Q: A glutamate flanked by leucines sits in a helical patch on our target, the HTH-type transcriptional regulator SarZ.

The target sequence is: MKPSLELNQYFPYQFSILAQQMSEYIAKIYKKQYGLSRFEWRVLACVGQQHCSDTTKTISGKDIMQITQLDKMQVSRAIAKLQQGNYLSQETSTTDRRANTVVLTSQGELLYQEIVPLVLAQEQALLSHLSDIEQQQLIAITRKLSQKLAHEQ

The starting minibinder, of 91 residues, is: QDPYRLSPEQAALAFEQLRLQMERYAKASGIPLERMERLFELLSSGGRVPYSADEARIDRLAADPRDAPFGEAARRIDRFMRTLLEIEASQ

Predicted structure:
């Protein structure tokens, strides 16, 4: 008898499917009404998060790649599209020309601040079928697994 | 007909988000706050449920050259509000 993998009971596969389903559920917000691709939204959200946490800190294309887990081509294309829409701009560092920084324009900030409450509301709608305890446990388990995987690099 | 079946608490939160978006757009667009208050009345029925925005009225605001920045803000705010209310109603 040859061993087999039961995909419907294999947690990494099942979690991957759920993650994709959740991503598409949230994507309805920014794709339908705002015309953003998943990559464009991830880049915009990454830059927007940095802007809101500390306006004095800069973020580079390399930082965006690391945070979003997108490759160089995906980040570059998303930045170009968001620049074309006047949502982002790039600034060249005077001390390191390879470290171009990415910042929100005023229109990019408006768009980010408009979409954020909507995606949070959509997340709440997704999680509404779980009890408060189940939501807390899901978050804790996800964090615990993520910390283990990050430590094992 | 009531296109949005919201509790009074859900409606209050949604209209607070509408007011925040109005302030954000007014600041960015240079539209005086008192004119944005009129936009609130047009878009939100004065904060009453059901939310009722007349698309033809919004289109006329967006098309009028005298009110172009106001019409643009109205369209963006209406898009935001309709999206938020659809999400809230689905819960």
């Amino acid at each position: 008898m040859k061993p087999s993998l039961e995909l419907n009971q294999y947690f990494p596969y099942q979690f991957s499917i759920l993650a994709q389903q959740m991503s598409e559920y949230i994507a309805k917000i920014y794709k339908k009404q705002y015309g953003l691709s998943r990559f464009e939204w991830r880049v915009l959200a990454c830059v927007g998060q940095q802007h809101c946490s500390d306006t004095t800190k800069t973020i580079s294309g390399k930082d965006i790649m690391q945070i979003t887990q997108l490759d160089k081509m995906q980040v570059s294309r998303a930045i170009a599209k968001l620049q074309q829409g006047n949502y982002l701009s790039q600034e060249t560092s005077t001390t390191d020309r390879r470290a171009n920084t990415v910042v929100l324009t005023s229109q990019g900030e408006l768009l980010y601040q408009e979409i954020v409450p909507l995606v949070l509301a959509q997340e709440q709608a997704l999680l509404s079928h779980l009890s408060d305890i189940e939501q807390q446990q899901l978050i804790a388990i996800t964090r615990k697994l993520s910390q283990k995987l990050a430590h094992e690099q | 007909q009531d296109p949005y079946r919201l509790s009074p608490e859900q409606a209050a939160l949604a209209f607070e988000q509408l007011r925040l978006q109005m302030e954000r757009y007014a600041k960015a667009s240079g539209i005086p706050l008192e004119r944005m208050e009129r936009l609130f009345e047009l878009l939100s029925s004065g904060g009453r449920v059901p939310y009722s925005a007349d698309e033809a009225r919004i289109d006329r605001l967006a098309a009028d050259p005298r009110d172009a920045p106001f019409g643009e803000a109205a369209r963006r705010i209406d898009r935001f509000m309709r999206t938020l209310l659809e999400i809230e109603a689905s819960q």

How do they meet?

A: That glutamate is target E114, which forms a salt bridge with binder R79. From the same helix, helix 4, binder F80, T83, L84 and I87 gather around target L118, while binder helix 1 lies against target L110 and Q113. All structures and binding effects here are computed, and would need confirming by experiment.

Q: How do you rate the binder mutations Q21K, R76T and R79Y together?

A: Very harmful, by prediction. In the incumbent, the best design so far, Q21 hydrogen-bonds to the backbone of target Q113, and R76 to target Q107, while R79 touches target Q33 and Y34 alongside its salt bridge. The candidate has no reliable placement. Tyrosine cannot replace arginine's charge, but any of these mutations could be responsible.

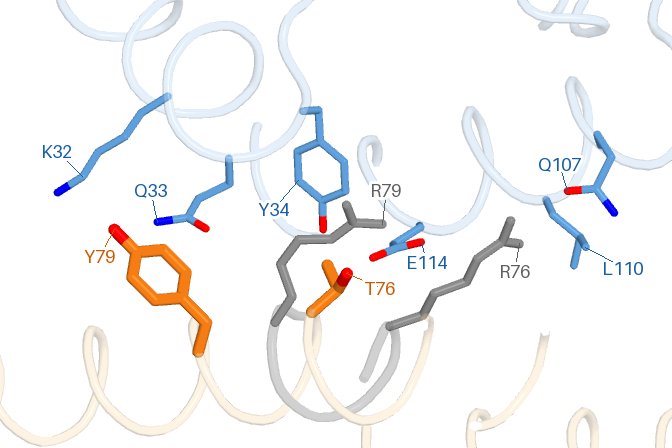
R79Y and R76T are overlaid on the incumbent's pose, with old side chains gray, new ones orange, and target K32, Q33, Y34, Q107, L110 and E114 blue. Only one of the repeated predictions is pictured each time, with dashes for its possible hydrogen bonds; the text counts only contacts that most of the models share.

Q: Characterise the binding outcome of Y25G with R76M.

A: Predicted binding is severely impaired, and the bound arrangement is uncertain. Glycine removes the ring resting on target L110 and may loosen helix 1. Methionine cannot reproduce arginine's hydrogen bond to target Q107.

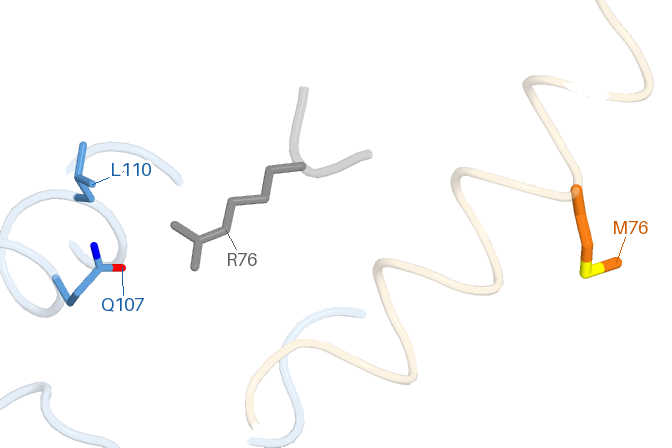
R76M is overlaid on the incumbent's pose beside target Q107 and L110.

Q: How do A28E, R79N and F80I affect the bound state?

A: It is strongly destabilised in the prediction, leaving no trustworthy contacts. Binder A28 originally touches target L110, and F80 covers target E114, P117 and L118. A charge beside leucine, a missing salt bridge and the loss of a broad aromatic surface could each contribute.

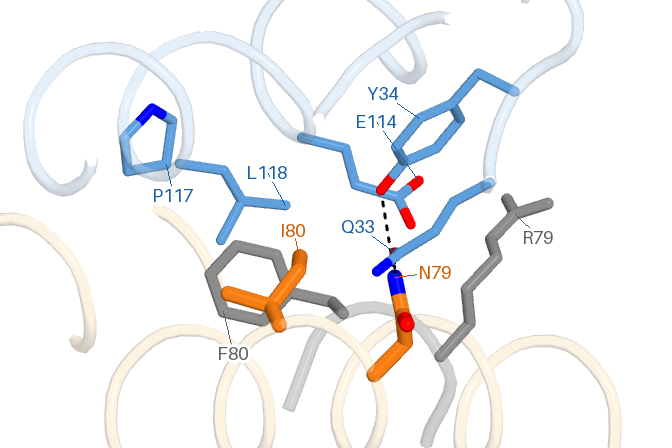
R79N and F80I appear with target Q33, Y34, E114, P117 and L118.

Q: Rate I87N with Q91F.

A: The expected effect is very harmful. Binder I87 nestles against target I29, L118 and A121, and the binder's terminal Q91 meets target A125. Polar asparagine seems ill suited to that greasy patch, though the candidate's placement is unclear and Q91F may share the blame.

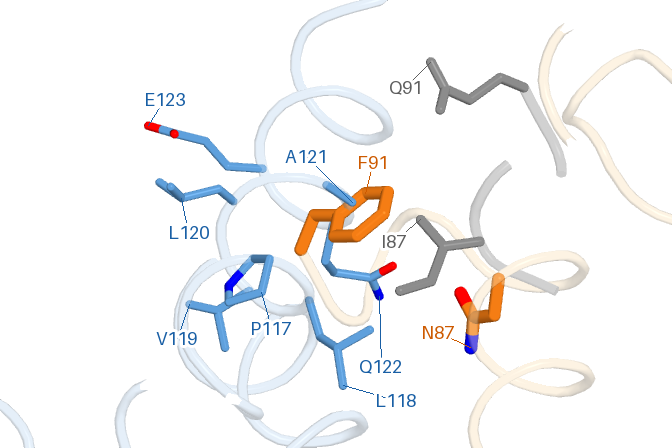
I87N and Q91F are overlaid on the incumbent's pose beside target residues P117 through E123.

Q: What is the binding outcome of D2R, Y25V and A28Q?

A: Impaired binding is predicted. Binder Q28 still touches target L110, but V25 loses that contact, probably because valine is too short. Position 2, in a binder loop, has no lasting contact either way. A salt bridge appears between binder E86 and target K32, without rescuing the candidate.

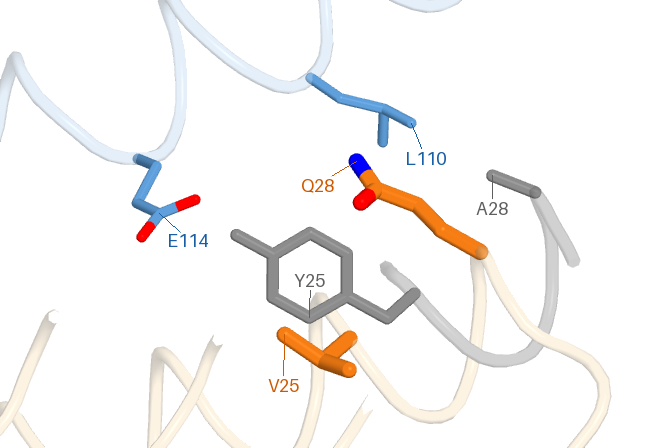
A28Q and Y25V appear with target L110 and E114.

Q: What impact do Q21N and A28G have on the bound state?

A: The modelled complex is greatly destabilised, with no dependable pose. Asparagine keeps the amide but may fall short of the backbone of target Q113. Glycine removes the methyl group against target L110 and tends to weaken helices.

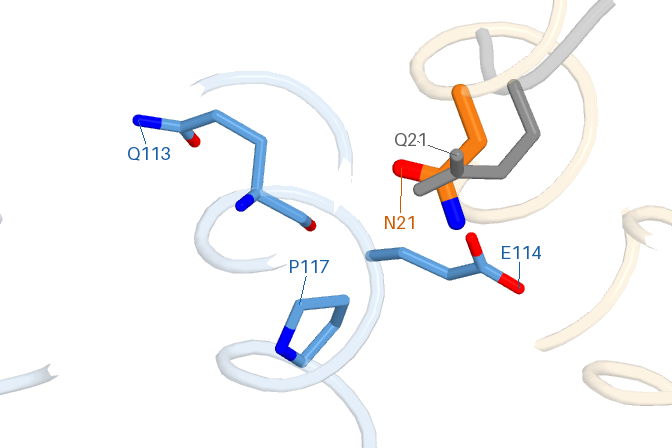
Q21N appears with target Q113, E114 and P117.

Q: How do you rate G71A?

A: Beneficial, according to the prediction, and this candidate becomes the incumbent. Neither residue makes a lasting target contact. Alanine favors helices more than glycine does, so it may steady helix 4, which carries much of the binder's interface.

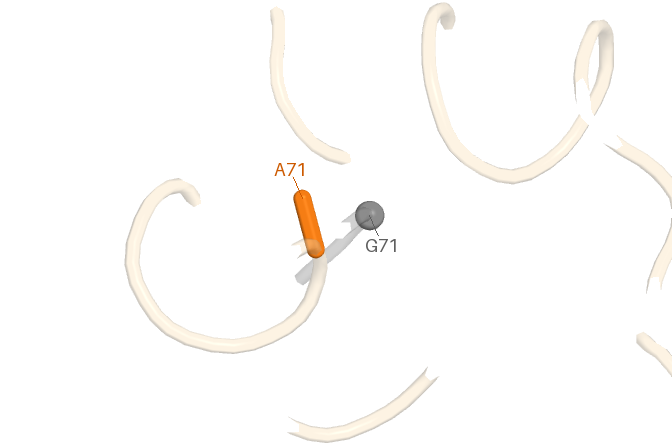
G71A is shown with no target residue near enough to draw.

Q: Characterise binding with E72I and R79E.

A: It is predicted to be badly impaired, and no clear pose emerges. Binder E72, in helix 4, has no regular target partner, whereas R79 leans on target Y34 and pairs with target E114. Reversing that charge plausibly turns attraction into repulsion, although its effect is not isolated.

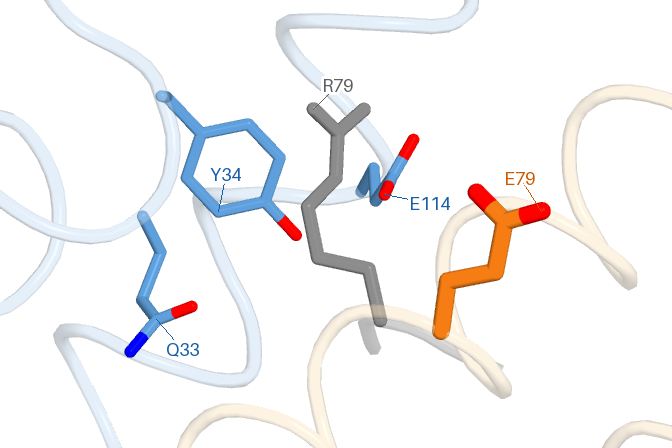
R79E is overlaid on the incumbent's pose beside target Q33, Y34 and E114.

Q: How does the bound state respond to G46D and E88L?

A: It is computed to be stabilised, and both mutations join G71A in the incumbent. Binder loop position 46 has no persistent target contact before or after. In helix 4, E88 only grazes target A121, and leucine makes no stable contact there. The contacts do not explain this gain.

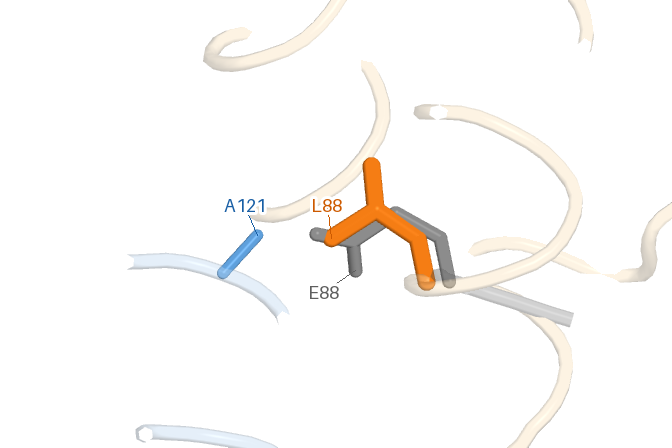
E88L appears with target A121.

Q: Rate F15R with S44A.

A: Most likely neutral, by prediction, so the incumbent stays. Neither position, in binder helix 1 and strand 1 respectively, engages the target consistently. Binder T83 loses a contact with target Q33, at no evident net cost.

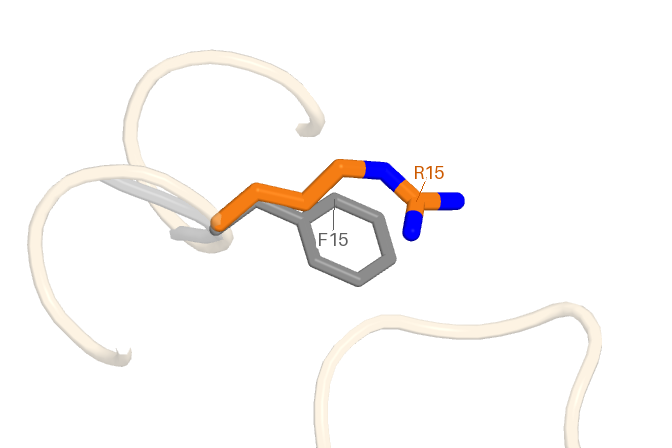
F15R is shown with no target residue within drawing range.

Q: What binding outcome follows from A63G, R75Q and M81L?

A: Predicted binding is essentially unchanged, and none is kept. Binder position 63 is in helix 3 and the others in helix 4, all without sustained target contacts before or after. Binder I87 stops touching target Q122, a loss that appears tolerable.

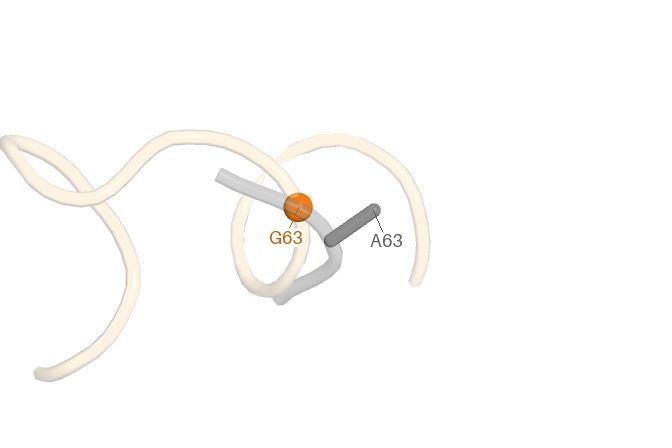
A63G is shown with the old binder overlaid on the new pose and no target residue nearby.

Q: How would you characterise the impact of L13Q, F15R and P50V on the bound state?

A: The modelled bound state is stabilised, and all three enter the incumbent. In helix 1, where L13 has no steady partner, Q13 hydrogen-bonds to target Q124. Binder positions 15 and 50, the latter in strand 2, stay unengaged, and binder Q21 loses its packing against target E114. The new hydrogen bond is a plausible cause, but no candidate tests L13Q alone.

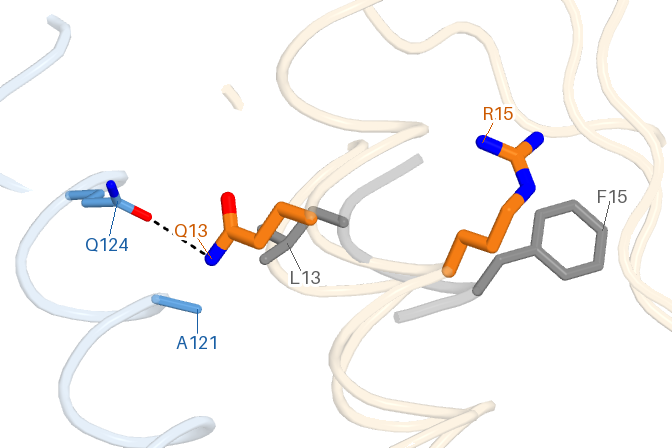
L13Q and F15R appear with target A121 and Q124.

Q: How do you rate Q21S with T83W?

A: Very harmful to predicted binding, with no convincing placement. Serine may be too short for glutamine's hydrogen bond to the backbone of target Q113. Binder T83 sits against target L118, where bulky tryptophan could crowd the neighboring side chains.

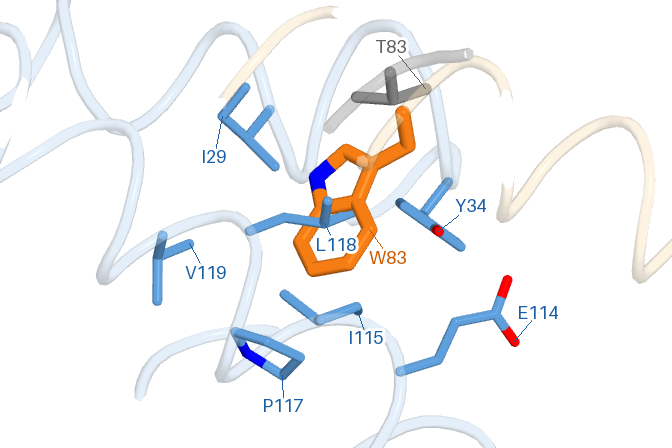
T83W is overlaid on the incumbent's pose beside target I29, Y34, E114, I115, P117, L118 and V119.

Q: Characterise the binding outcome of R24K with R79E.

A: Severely impaired binding is expected. In helix 1, K24 still rests against target Q113 but lacks arginine's hydrogen bond to it. Binder E79 merely touches target Q33, giving up the hydrogen bond to that residue's backbone, the packing against target Y34 and the bridge to target E114. Binder T83 gains a hydrogen bond to target Q33, which does not compensate. Charge reversal is again a suspect, though R24K may contribute.

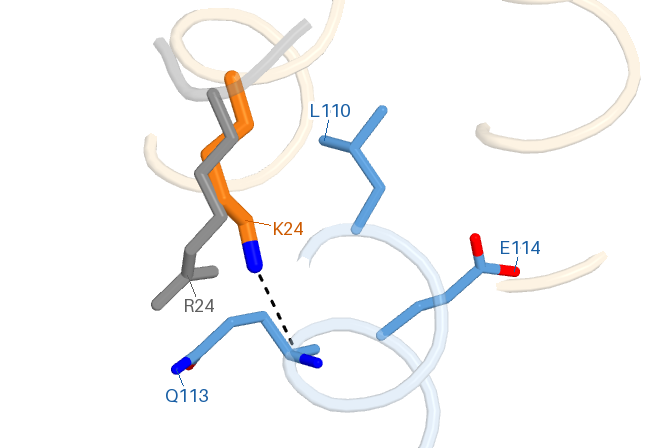
R24K appears with target L110, Q113 and E114.

Q: What do S44A, L61A and R75Q do to the bound state?

A: They greatly destabilise it in the prediction, so the incumbent stands. None of these positions holds a target contact before or after, yet binder R79 loses its hold on target Y34 and E114. S44A and R75Q each occur in roughly neutral candidates, which casts suspicion on L61A. Trimming that helix 3 leucine might disturb the fold supporting the interface.

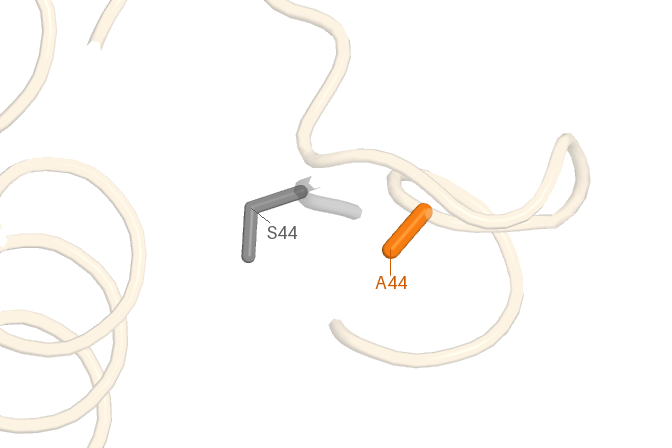
S44A is shown with the old binder overlaid on the new pose and no target residue nearby.

Q: Which design is best overall?

A: The one carrying L13Q, F15R, G46D, P50V, G71A and E88L. Its predicted binding is far better than the starting design's, and its interface is modelled with confidence.

Its sequence is: QDPYRLSPEQAAQAREQLRLQMERYAKASGIPLERMERLFELLSSDGRVVYSADEARIDRLAADPRDAPFAEAARRIDRFMRTLLEILASQ

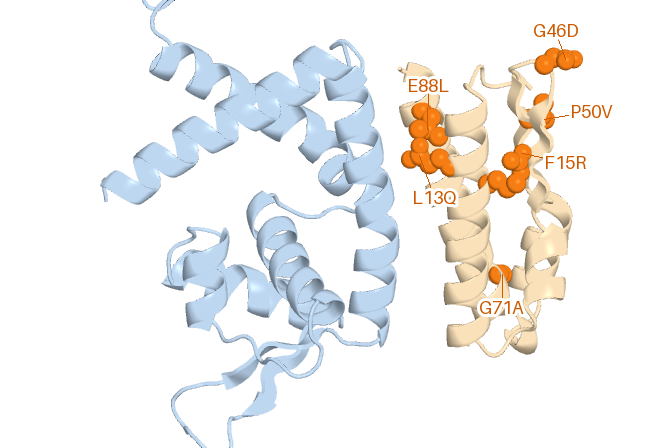
The whole final complex shows the target in pale blue and the binder in pale orange, with side chains that differ from the start as orange spheres.

Q: What does this target want from a binder?

A: The predictions favor two helices combining hydrophobic packing with polar contacts. On binder helix 4, aromatic F80, compact T83 and aliphatic L84 and I87 surround target L118. Positively charged R76 and R79 both pair with target E114 in the final design, and the binder's terminal Q91 rests on target A125.

On binder helix 1, they favor long polar side chains: Q13 for target Q124, Q17 against target P117, and Q21 and R24 for target Q113. Binder Y25 and small A28 cover target L110, with the tyrosine also hydrogen-bonding to target E114.

They disfavor removing the positive charge at binder position 79, shortening 21 or 25, adding bulk at 83 or making 87 polar, although each warning is inferred from combined mutations. Positions without target contacts matter too: the predictions favor alanine over glycine at binder position 71 and, more tentatively, keeping leucine at 61.